Engineer: The target is a pyridoxamine 5'-phosphate oxidase N-terminal domain-containing protein: MATYPVNPRDPDPAYLDFWRERHLCTLTTLRPDGTPHVVPVGVTYDPEAGLARVITNKSSTKVANVLAAAGPEGARAAVCQVDGRRWATLEGRACVRTEPARIAEAERRYAERYTREPSPNPSRVVIEIELTSAMGRG

The starting design is a 64-residue minibinder: GIEFLSLDEYLEEMKGFESPLEFYQWAVKKGGELAKKADPEDPDDLDALSNIAEAARIAFKLSQ

Co-folded model of the target and the binder:
């Protein structure tokens, strides 16, 4: 049966399996004026680290939104995927990471989930969302 | 991959149009052309589409 709220570091197997299936997601970030920016992204979910990861171009609007809102508590962000009766949302605080090792890990996880390796891109960064809540039913 | 411009680059291009409304109309058409070529599971293509969509949104707001 559906279980929420979900512990983002200890999800049910069905919830985790849903995040392993190939689904595009939405990412919500907040613009500087507080309005939501909602766009399609690929997401990888790492319950061990308590992170959701989005690989993206450093010049994208979603990156600008995260950087503009960044403070000691990070920028608010959420990702969601829906497939018929199944849905899942991960919420948390986002930051932009530029370290090559973190980008490489995010790219590897993306390739695993979506069964394609992202083309090399020197402008690629990763948005890491430190998860504070998870919900839905997988 | 499809052509990538940042939001700032699109807004700079908007200055070359007669009005924000004309840029909006161009950006909607351009975004549709890019979407036909985009690979929806290429993160760079998704970013490119998102940027022109945001530029179009801004231009529409400016045209009102």
């Amino acid at each position: 049966m559906a279980t929420y709220p979900v512990n983002p570091r200890d999800p049910d197997p069905a919830y985790l399996d849903f995040w392993r299936e190939r689904h595009l997601c939405t990412l919500t970030t907040l613009r500087p004026d507080g309005t939501p920016h909602v766009v399609p992204v690929g997401v990888t979910y790492d319950p061990e680290a308590g992170l959701a990861r989005v690989i993206t171009n450093k010049s994208s609007t979603k990156v600008a939104n995260v950087l503009a809102a960044a403070g000691p508590e990070g920028a608010r962000a959420a990702v969601c995927q829906v497939d018929g009766r199944r849905w899942a949302t991960l919420e948390g605080r986002a930051c932009v990471r530029t370290e090559p090792a973190r980008i490489a890990e995010a790219e590897r996880r993306y390739a695993e989930r979506y069964t394609r390796e992202p083309s090399p891109n020197p402008s690629r960064v990763v948005i890491e969302i430190e998860l504070t809540s998870a919900m839905g039913r997988g | 991959g499809i052509e990538f411009l940042s939001l700032d680059e699109y807004l700079e291009e908007m200055k070359g149009f007669e009005s924000p409304l004309e840029f909006y109309q161009w950006a909607v058409k351009k975004g549709g052309e890019l979407a036909k070529k985009a690979d929806p599971e290429d993160p760079d293509d998704l970013d490119a589409l998102s940027n022109i969509a945001e530029a179009a949104r801004i231009a529409f707001k400016l045209s009102q």

How does it sit?

Analyst: Every structure and outcome here is a computer prediction, with nothing measured. The binder lays its third helix across the target's strands. Along that helix, Pro43, Leu46 and Ser50 meet nonpolar side chains, while Asp44, Asp47 and Glu54 pair with positive charges. The binder's loop residues Phe4, Asp39 and Glu41 add contacts at the edges.

Engineer: Start with L46I and D47N. The binder's Leu46 rests on target Pro40 and Val41. Its Asp47 hydrogen-bonds to target Thr56 and the Asn57 backbone, and forms a salt bridge with Lys62. Does the pair make predicted binding less effective?

Analyst: Yes, far less effective. No reliable bound arrangement emerges, so there are no new contacts to read. Isoleucine branches closer to the backbone and asparagine lacks the charge, and either could be responsible. The starting design remains the current lead.

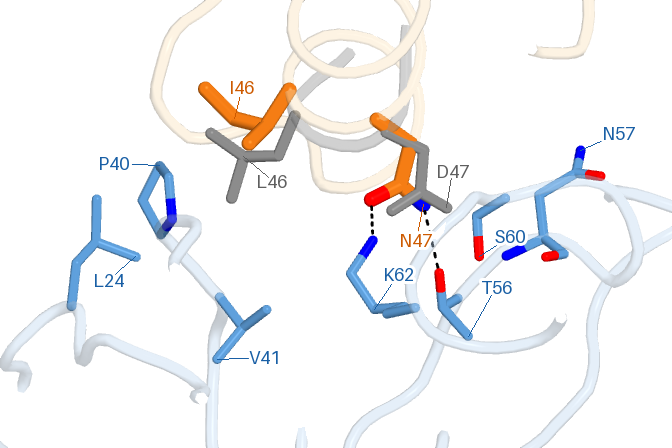
L46I and D47N near target Pro40, Val41, Thr56 and Lys62, with old side chains gray, new ones orange and target residues blue. Only one of the repeated predictions is pictured each time, with dashes for its possible hydrogen bonds; the description keeps to bonds found in a majority of the models.

Engineer: Take E54P and R57K. The binder's Glu54 pairs with target Arg31 and leans on Thr61, while its Arg57 lies against Arg31 despite their like charges. Is this design likely to be stickier?

Analyst: No, it is predicted to be less sticky, and is dropped. Neither new residue keeps a steady target contact. Losing the salt bridge is a plausible cause, and proline may also distort the helix.

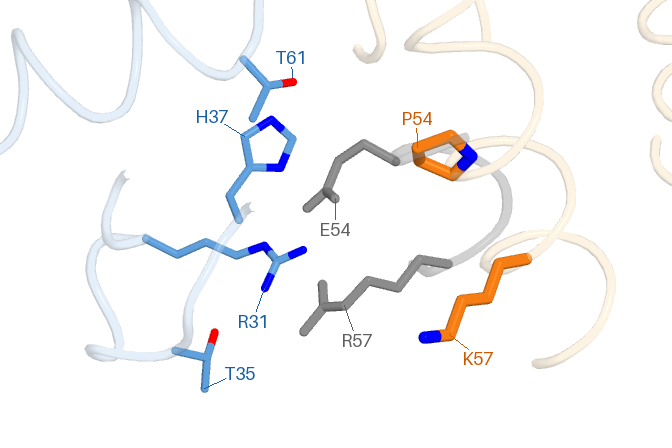
E54P and R57K beside target Arg31, His37 and Thr61.

Engineer: In the binder, Pro43 sits against target Ile55 and Tyr110, and Asn51 grazes Ser59, Ser60 and Thr61. What's the predicted binding outcome of P43Y with N51G?

Analyst: No meaningful shift, so the current lead stands. Tyr43 keeps proline's partners, reaches target Thr56 and Pro118, and hydrogen-bonds to Arg124. Gly51 has no lasting contact. There seems to be room for a ring at 43, though any gain may be offset by glycine loosening the helix.

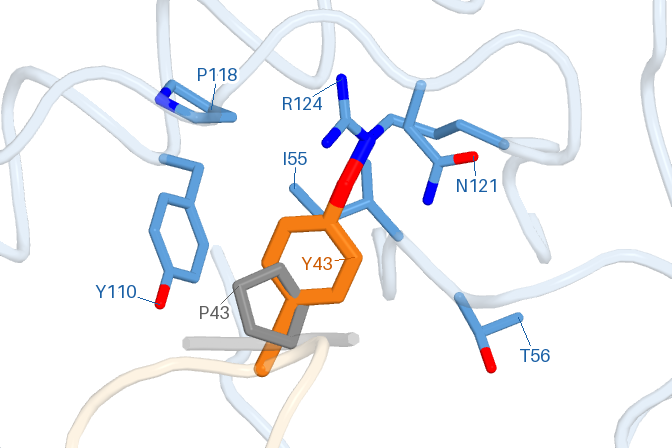
P43Y among target Ile55, Thr56, Tyr110, Pro118 and Arg124.

Engineer: D39W and D47S replace the binder acids that pair with target Arg116 and Lys62, respectively. Sort the prediction into one of three bins: stronger binder, weaker binder, or no change.

Analyst: Weaker binder, by a wide margin, so neither swap stays. The model finds no convincing placement. Removing two salt bridges together may be too costly, or tryptophan may fit poorly in that loop.

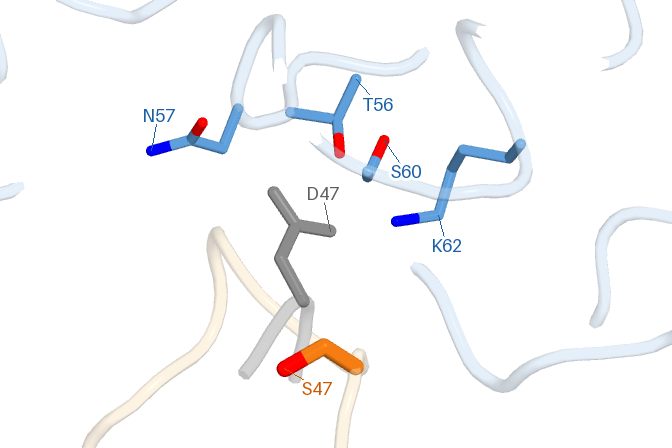
D47S near target Thr56, Asn57, Ser60 and Lys62.

Engineer: The binder's Leu7, in its first helix, only brushes target Thr61, and its Pro43 meets Ile55 and Tyr110. Does L7E with P43A weaken or strengthen predicted binding?

Analyst: Neither; it's steady, and the current lead is unchanged. Glu7 hydrogen-bonds to target Thr61, and Ala43 keeps both of proline's partners. The proline ring appears dispensable, and the extra hydrogen bond brings no evident net benefit.

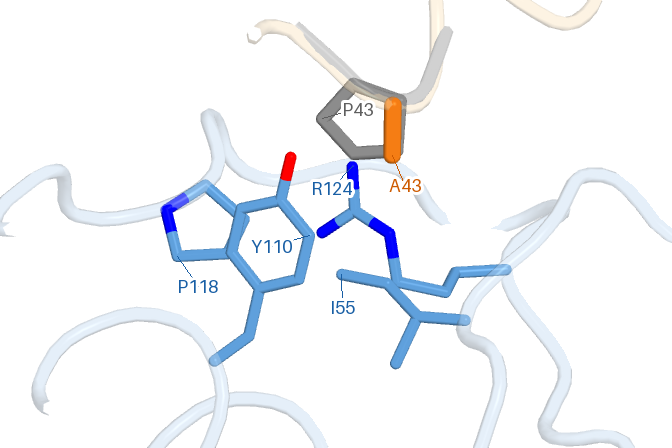
P43A beside target Ile55, Tyr110, Pro118 and Arg124.

Engineer: Consider D44E and D47A. The binder's Asp44 hydrogen-bonds to target Asn121 and pairs with Arg124, while its Asp47 holds Thr56, Asn57 and Lys62. Is the binder expected to be less effective?

Analyst: No; about equally effective, so the current lead holds. Ala47 only skims its target neighbors, but the longer Glu44 keeps its partners and adds a hydrogen bond to target Asn57. The binder's Asn51 also bonds to the target's Ser59 backbone. These gains may compensate, so Asp47 is apparently not indispensable.

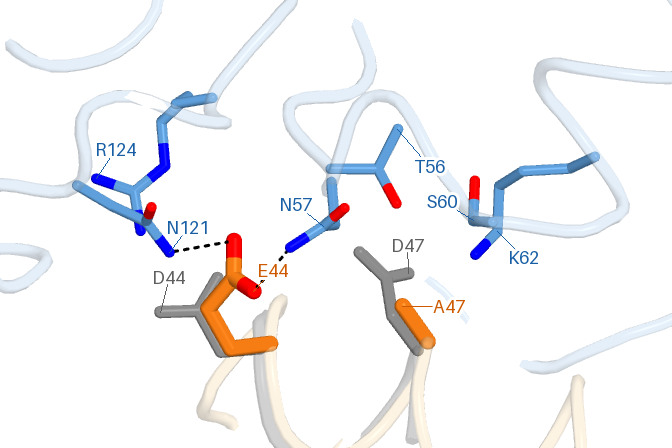
D44E and D47A with target Thr56, Asn57, Lys62, Asn121 and Arg124.

Engineer: The binder's Lys36, in its second helix, has no consistent target contact, and its Pro43 lies on target Ile55 and Tyr110. Are K36A and P43Q likely to make it stickier?

Analyst: Yes, it is predicted to be stickier, and this becomes the current lead. Gln43 keeps both partners, adds target Val41 and hydrogen-bonds to the Gly42 backbone, although the binder's Leu46 loses Val41. Glutamine plausibly suits the spot by pairing a nonpolar stem with a polar tip. Ala36 makes no steady contact, but an indirect contribution can't be excluded.

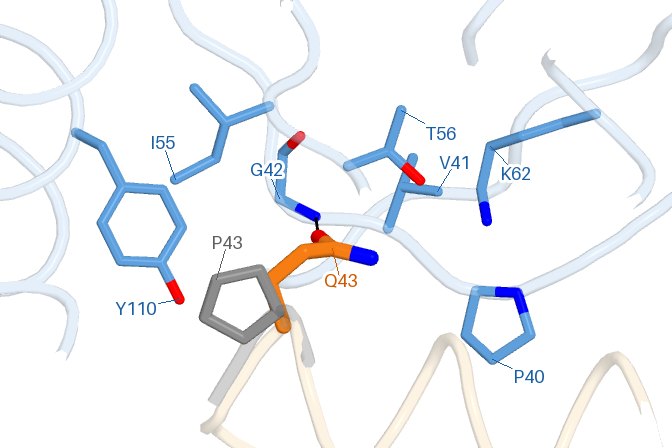
P43Q among target Val41, Gly42, Ile55 and Tyr110.

Engineer: The binder's Leu46 now rests on target Pro40, and its Asp47 still engages Thr56, Asn57 and Lys62. What's the computed binding outcome of L46G with D47Q?

Analyst: A large reduction, with no trustworthy bound structure, so both are discarded. Glycine removes the nonpolar side chain and tends to destabilize helices, while glutamine gives up the charge. Their effects can't be separated.

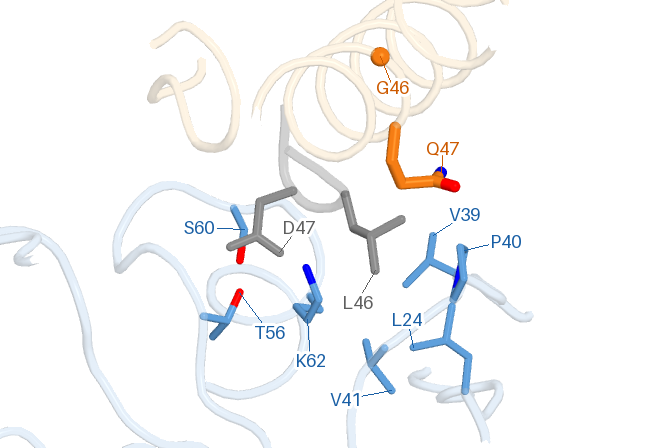
L46G and D47Q, laid onto the earlier design's pose, near target Pro40, Val41, Thr56 and Lys62.

Engineer: The binder's Glu41 pairs with target Arg22, and its backbone hydrogen-bonds to Tyr110 and Arg116. Its Leu46 contacts target Pro40. Which predicted bin fits E41G with L46I: stronger, weaker, or no change?

Analyst: Much weaker, and the current lead stays. Gly41 keeps the backbone bonds but loses the salt bridge. Ile46 still meets target Pro40, while the binder's Gln43 loses Ile55. A floppier loop or an awkward isoleucine fit could explain it.

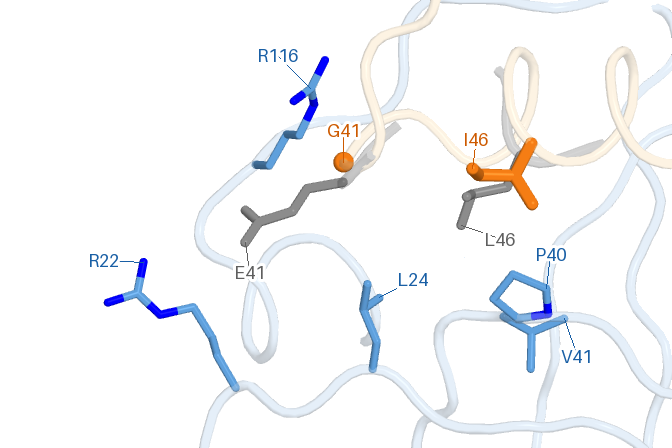
E41G and L46I near target Arg22, Leu24, Pro40 and Arg116.

Engineer: The binder's Phe4 lies against target Asn57 and Ser59. Does F4Y alone weaken or strengthen modelled binding?

Analyst: Neither, and it isn't carried forward. Tyrosine hydrogen-bonds to both of those residues, but the binder's Asn51 loses its bonds to the target backbone at Ser59 and Thr61. It looks like an even trade.

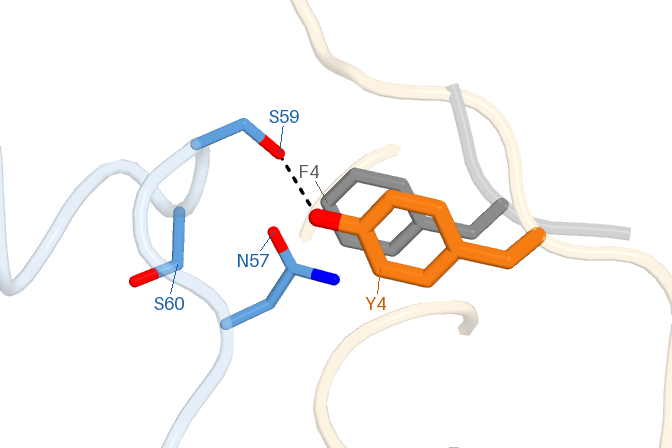
F4Y beside target Asn57, Ser59 and Ser60.

Engineer: E41W replaces the binder glutamate that pairs with target Arg22 and bonds through its backbone to Tyr110 and Arg116. Does that render the binder less effective in the predictions?

Analyst: No, more effective, making this the current lead. Trp41 spreads over target Arg22, Leu24 and Tyr114 and keeps the backbone bond to Tyr110. The binder's Leu46 also regains target Val41. This lone swap earns the credit, probably because covering that patch with a broad ring is worth more than the salt bridge.

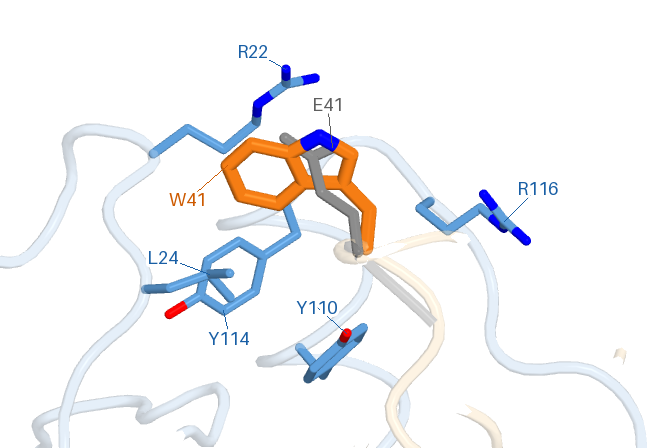
E41W with target Arg22, Leu24, Tyr110, Tyr114 and Arg116.

Engineer: In the binder's third helix, Ile52 has no stable target contact and Lys61 just grazes target Asp33. Are I52A and K61R likely to make it stickier?

Analyst: Yes, the prediction is stickier, and both enter the current lead. Neither new residue touches the target steadily. Elsewhere, binder Phe4 gains target Ser60, binder Asp47 settles against target Asn57, and binder Asn51 bonds to the target's Ser59 backbone again. The helix may seat differently, but the contacts don't reveal why.

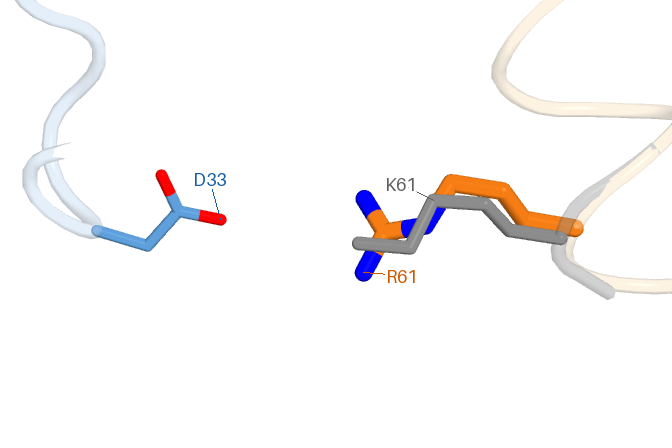
K61R near target Asp33.

Engineer: With binder Leu46 on target Pro40 and Val41, and binder Asp47 tied to target Thr56, Asn57 and Lys62, what's the expected binding outcome of L46V plus D47Q?

Analyst: A steep reduction, so the current lead is kept. The model can't place this binder with confidence. Valine is shorter than leucine and less suited to a helix, which may compound the loss of aspartate's charge.

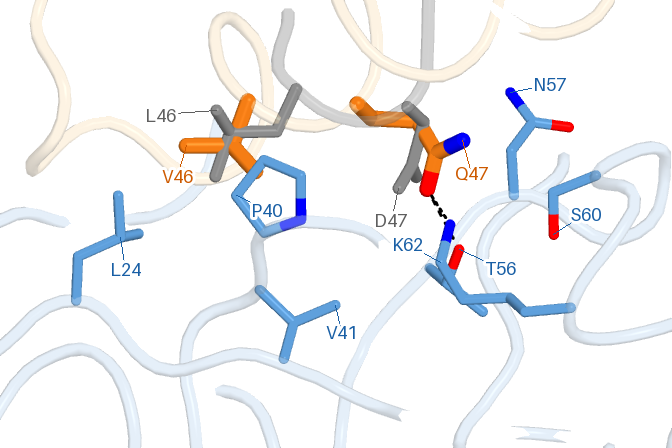
L46V and D47Q near target Pro40, Val41, Thr56 and Lys62.

Engineer: The binder's Trp41 covers target Arg22, Leu24 and Tyr114. Its Gln43 meets target Val41, Ile55, Tyr110 and the Gly42 backbone. Sort W41E with Q43P by prediction: stronger, weaker, or no change.

Analyst: Weaker binder, so Trp41 and Gln43 stay. The restored glutamate recovers its salt bridge to target Arg22, but the ring's coverage is gone, and proline keeps only target Ile55 and Tyr110. That supports the value of the two residues together.

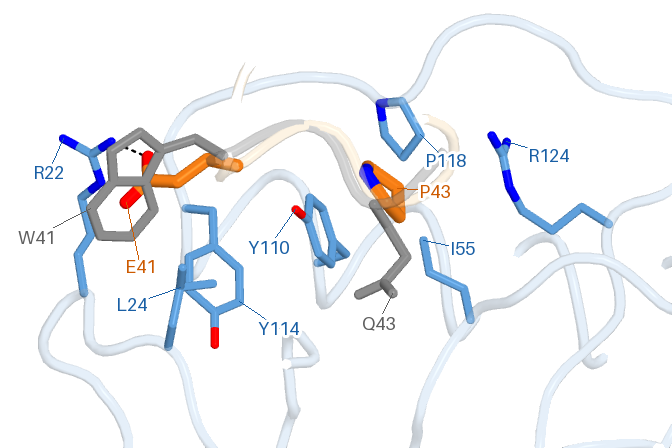
W41E and Q43P among target Arg22, Leu24, Ile55, Tyr110 and Tyr114.

Engineer: Q43E changes that same binder glutamine, and L46A changes the leucine on target Pro40 and Val41. Does the pair weaken or strengthen computed binding?

Analyst: It weakens it greatly and is set aside. Glu43 reproduces glutamine's contacts, whereas Ala46 scarcely reaches target Pro40. That points toward lost nonpolar contact at 46, though the added charge at 43 may also cost something.

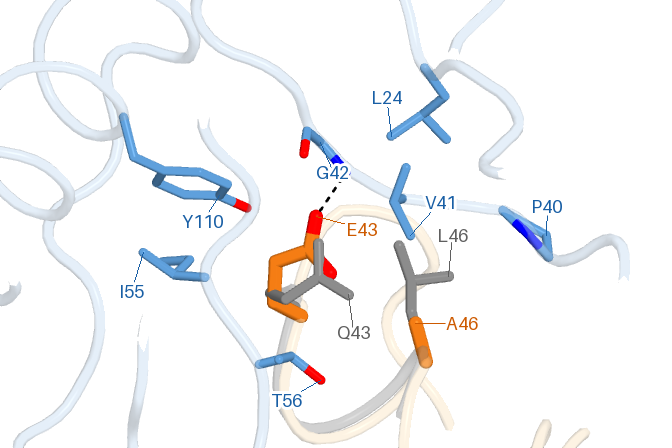
Q43E and L46A near target Pro40, Val41, Gly42, Ile55 and Tyr110.

Engineer: Now combine Q43E with D47N. The binder's Gln43 bonds to the target's Gly42 backbone, and its Asp47 to target Thr56, Asn57 and Lys62. Is predicted binding less effective?

Analyst: Yes, less effective, leaving the current lead in place. Glu43 keeps the Gly42 bond but loses target Val41. Asn47 hydrogen-bonds to target Thr56 and Lys62, without the salt bridge or the Asn57 backbone bond. The negative charge may be better placed beside the lysine than among nonpolar residues.

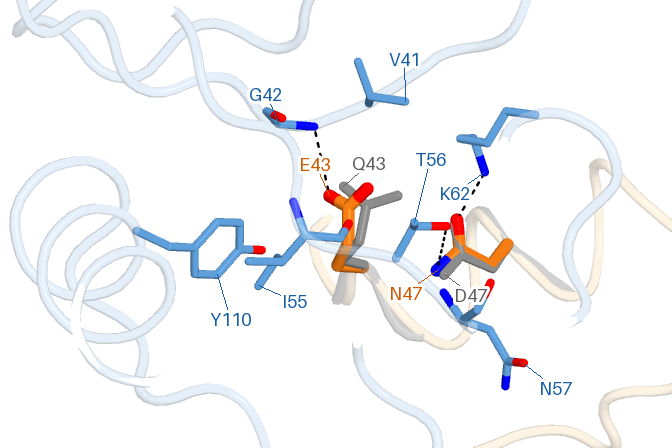
Q43E and D47N with target Gly42, Ile55, Thr56, Asn57 and Lys62.

Engineer: The binder's Glu54 pairs with target Arg31 and touches Thr61. Is E54M likely to make it stickier?

Analyst: No, it is expected to be less sticky, so glutamate stays. Methionine lies against target His37 and loses both former partners. As a single swap, this suggests the acid matters, perhaps also because it eases repulsion between target Arg31 and binder Arg57.

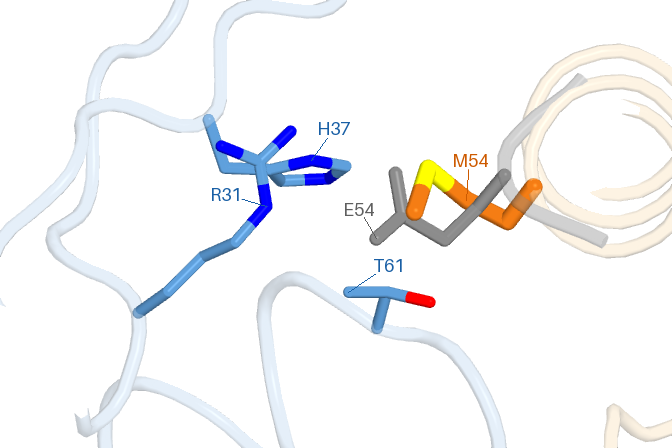
E54M near target Arg31, His37 and Thr61.

Engineer: The binder's Asp39 pairs with target Arg116, and its Leu46 sits on target Pro40 and Val41. What's the predicted binding outcome of D39E with L46T?

Analyst: A large reduction, and neither is adopted. Glu39 preserves the salt bridge, while Thr46 keeps target Pro40 but loses Val41. The smaller, more polar threonine is the likelier cause, though it isn't tested alone.

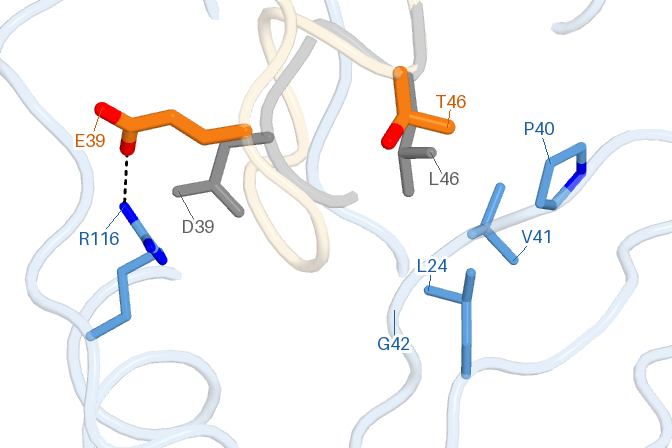
D39E and L46T near target Pro40, Val41 and Arg116.

Engineer: Which design comes out best overall?

Analyst: The one carrying K36A, E41W, P43Q, I52A and K61R: GIEFLSLDEYLEEMKGFESPLEFYQWAVKKGGELAAKADPWDQDDLDALSNAAEAARIAFRLSQ

Its predicted binding is far better than the starting design's, and its interface is modelled with confidence.

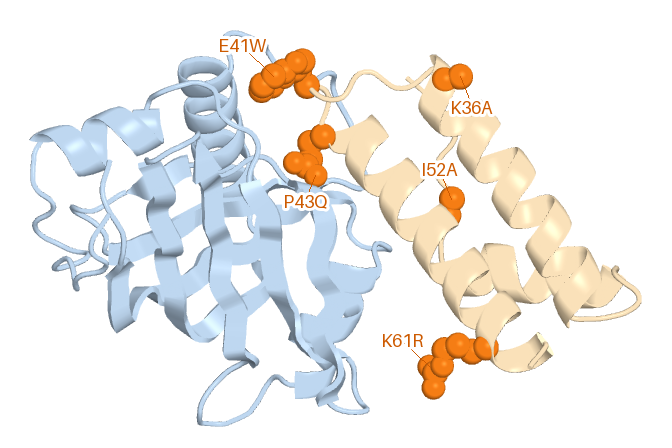
The whole final complex, with the target pale blue, the binder pale orange and side chains that differ from the start as orange spheres.

Engineer: What does this target want from a binder?

Analyst: The predictions favor nonpolar contact framed by acids. They favor leucine at binder position 46, over target Pro40 and Val41: every design replacing it fares far worse, though always with a second swap. At binder position 41 they favor tryptophan, covering target Arg22, Leu24 and Tyr114. Binder position 43 accepts several sizes, with glutamine, which reaches the target's Gly42 backbone, in the best design.

Around these, the favored binder keeps Asp39, Asp44, Asp47 and Glu54 facing target Arg116, Arg124, Lys62 and Arg31, respectively. The evidence is cleanest for Glu54, while Asp47 can give way to alanine when accompanied by D44E.

The predictions argue against shortening or reshaping the binder's Leu46, removing its acid at 54, or dropping an acid without a compensating contact. Extra hydrogen bonds at the rim, as from binder Tyr4 or Glu7, bring no clear predicted gain.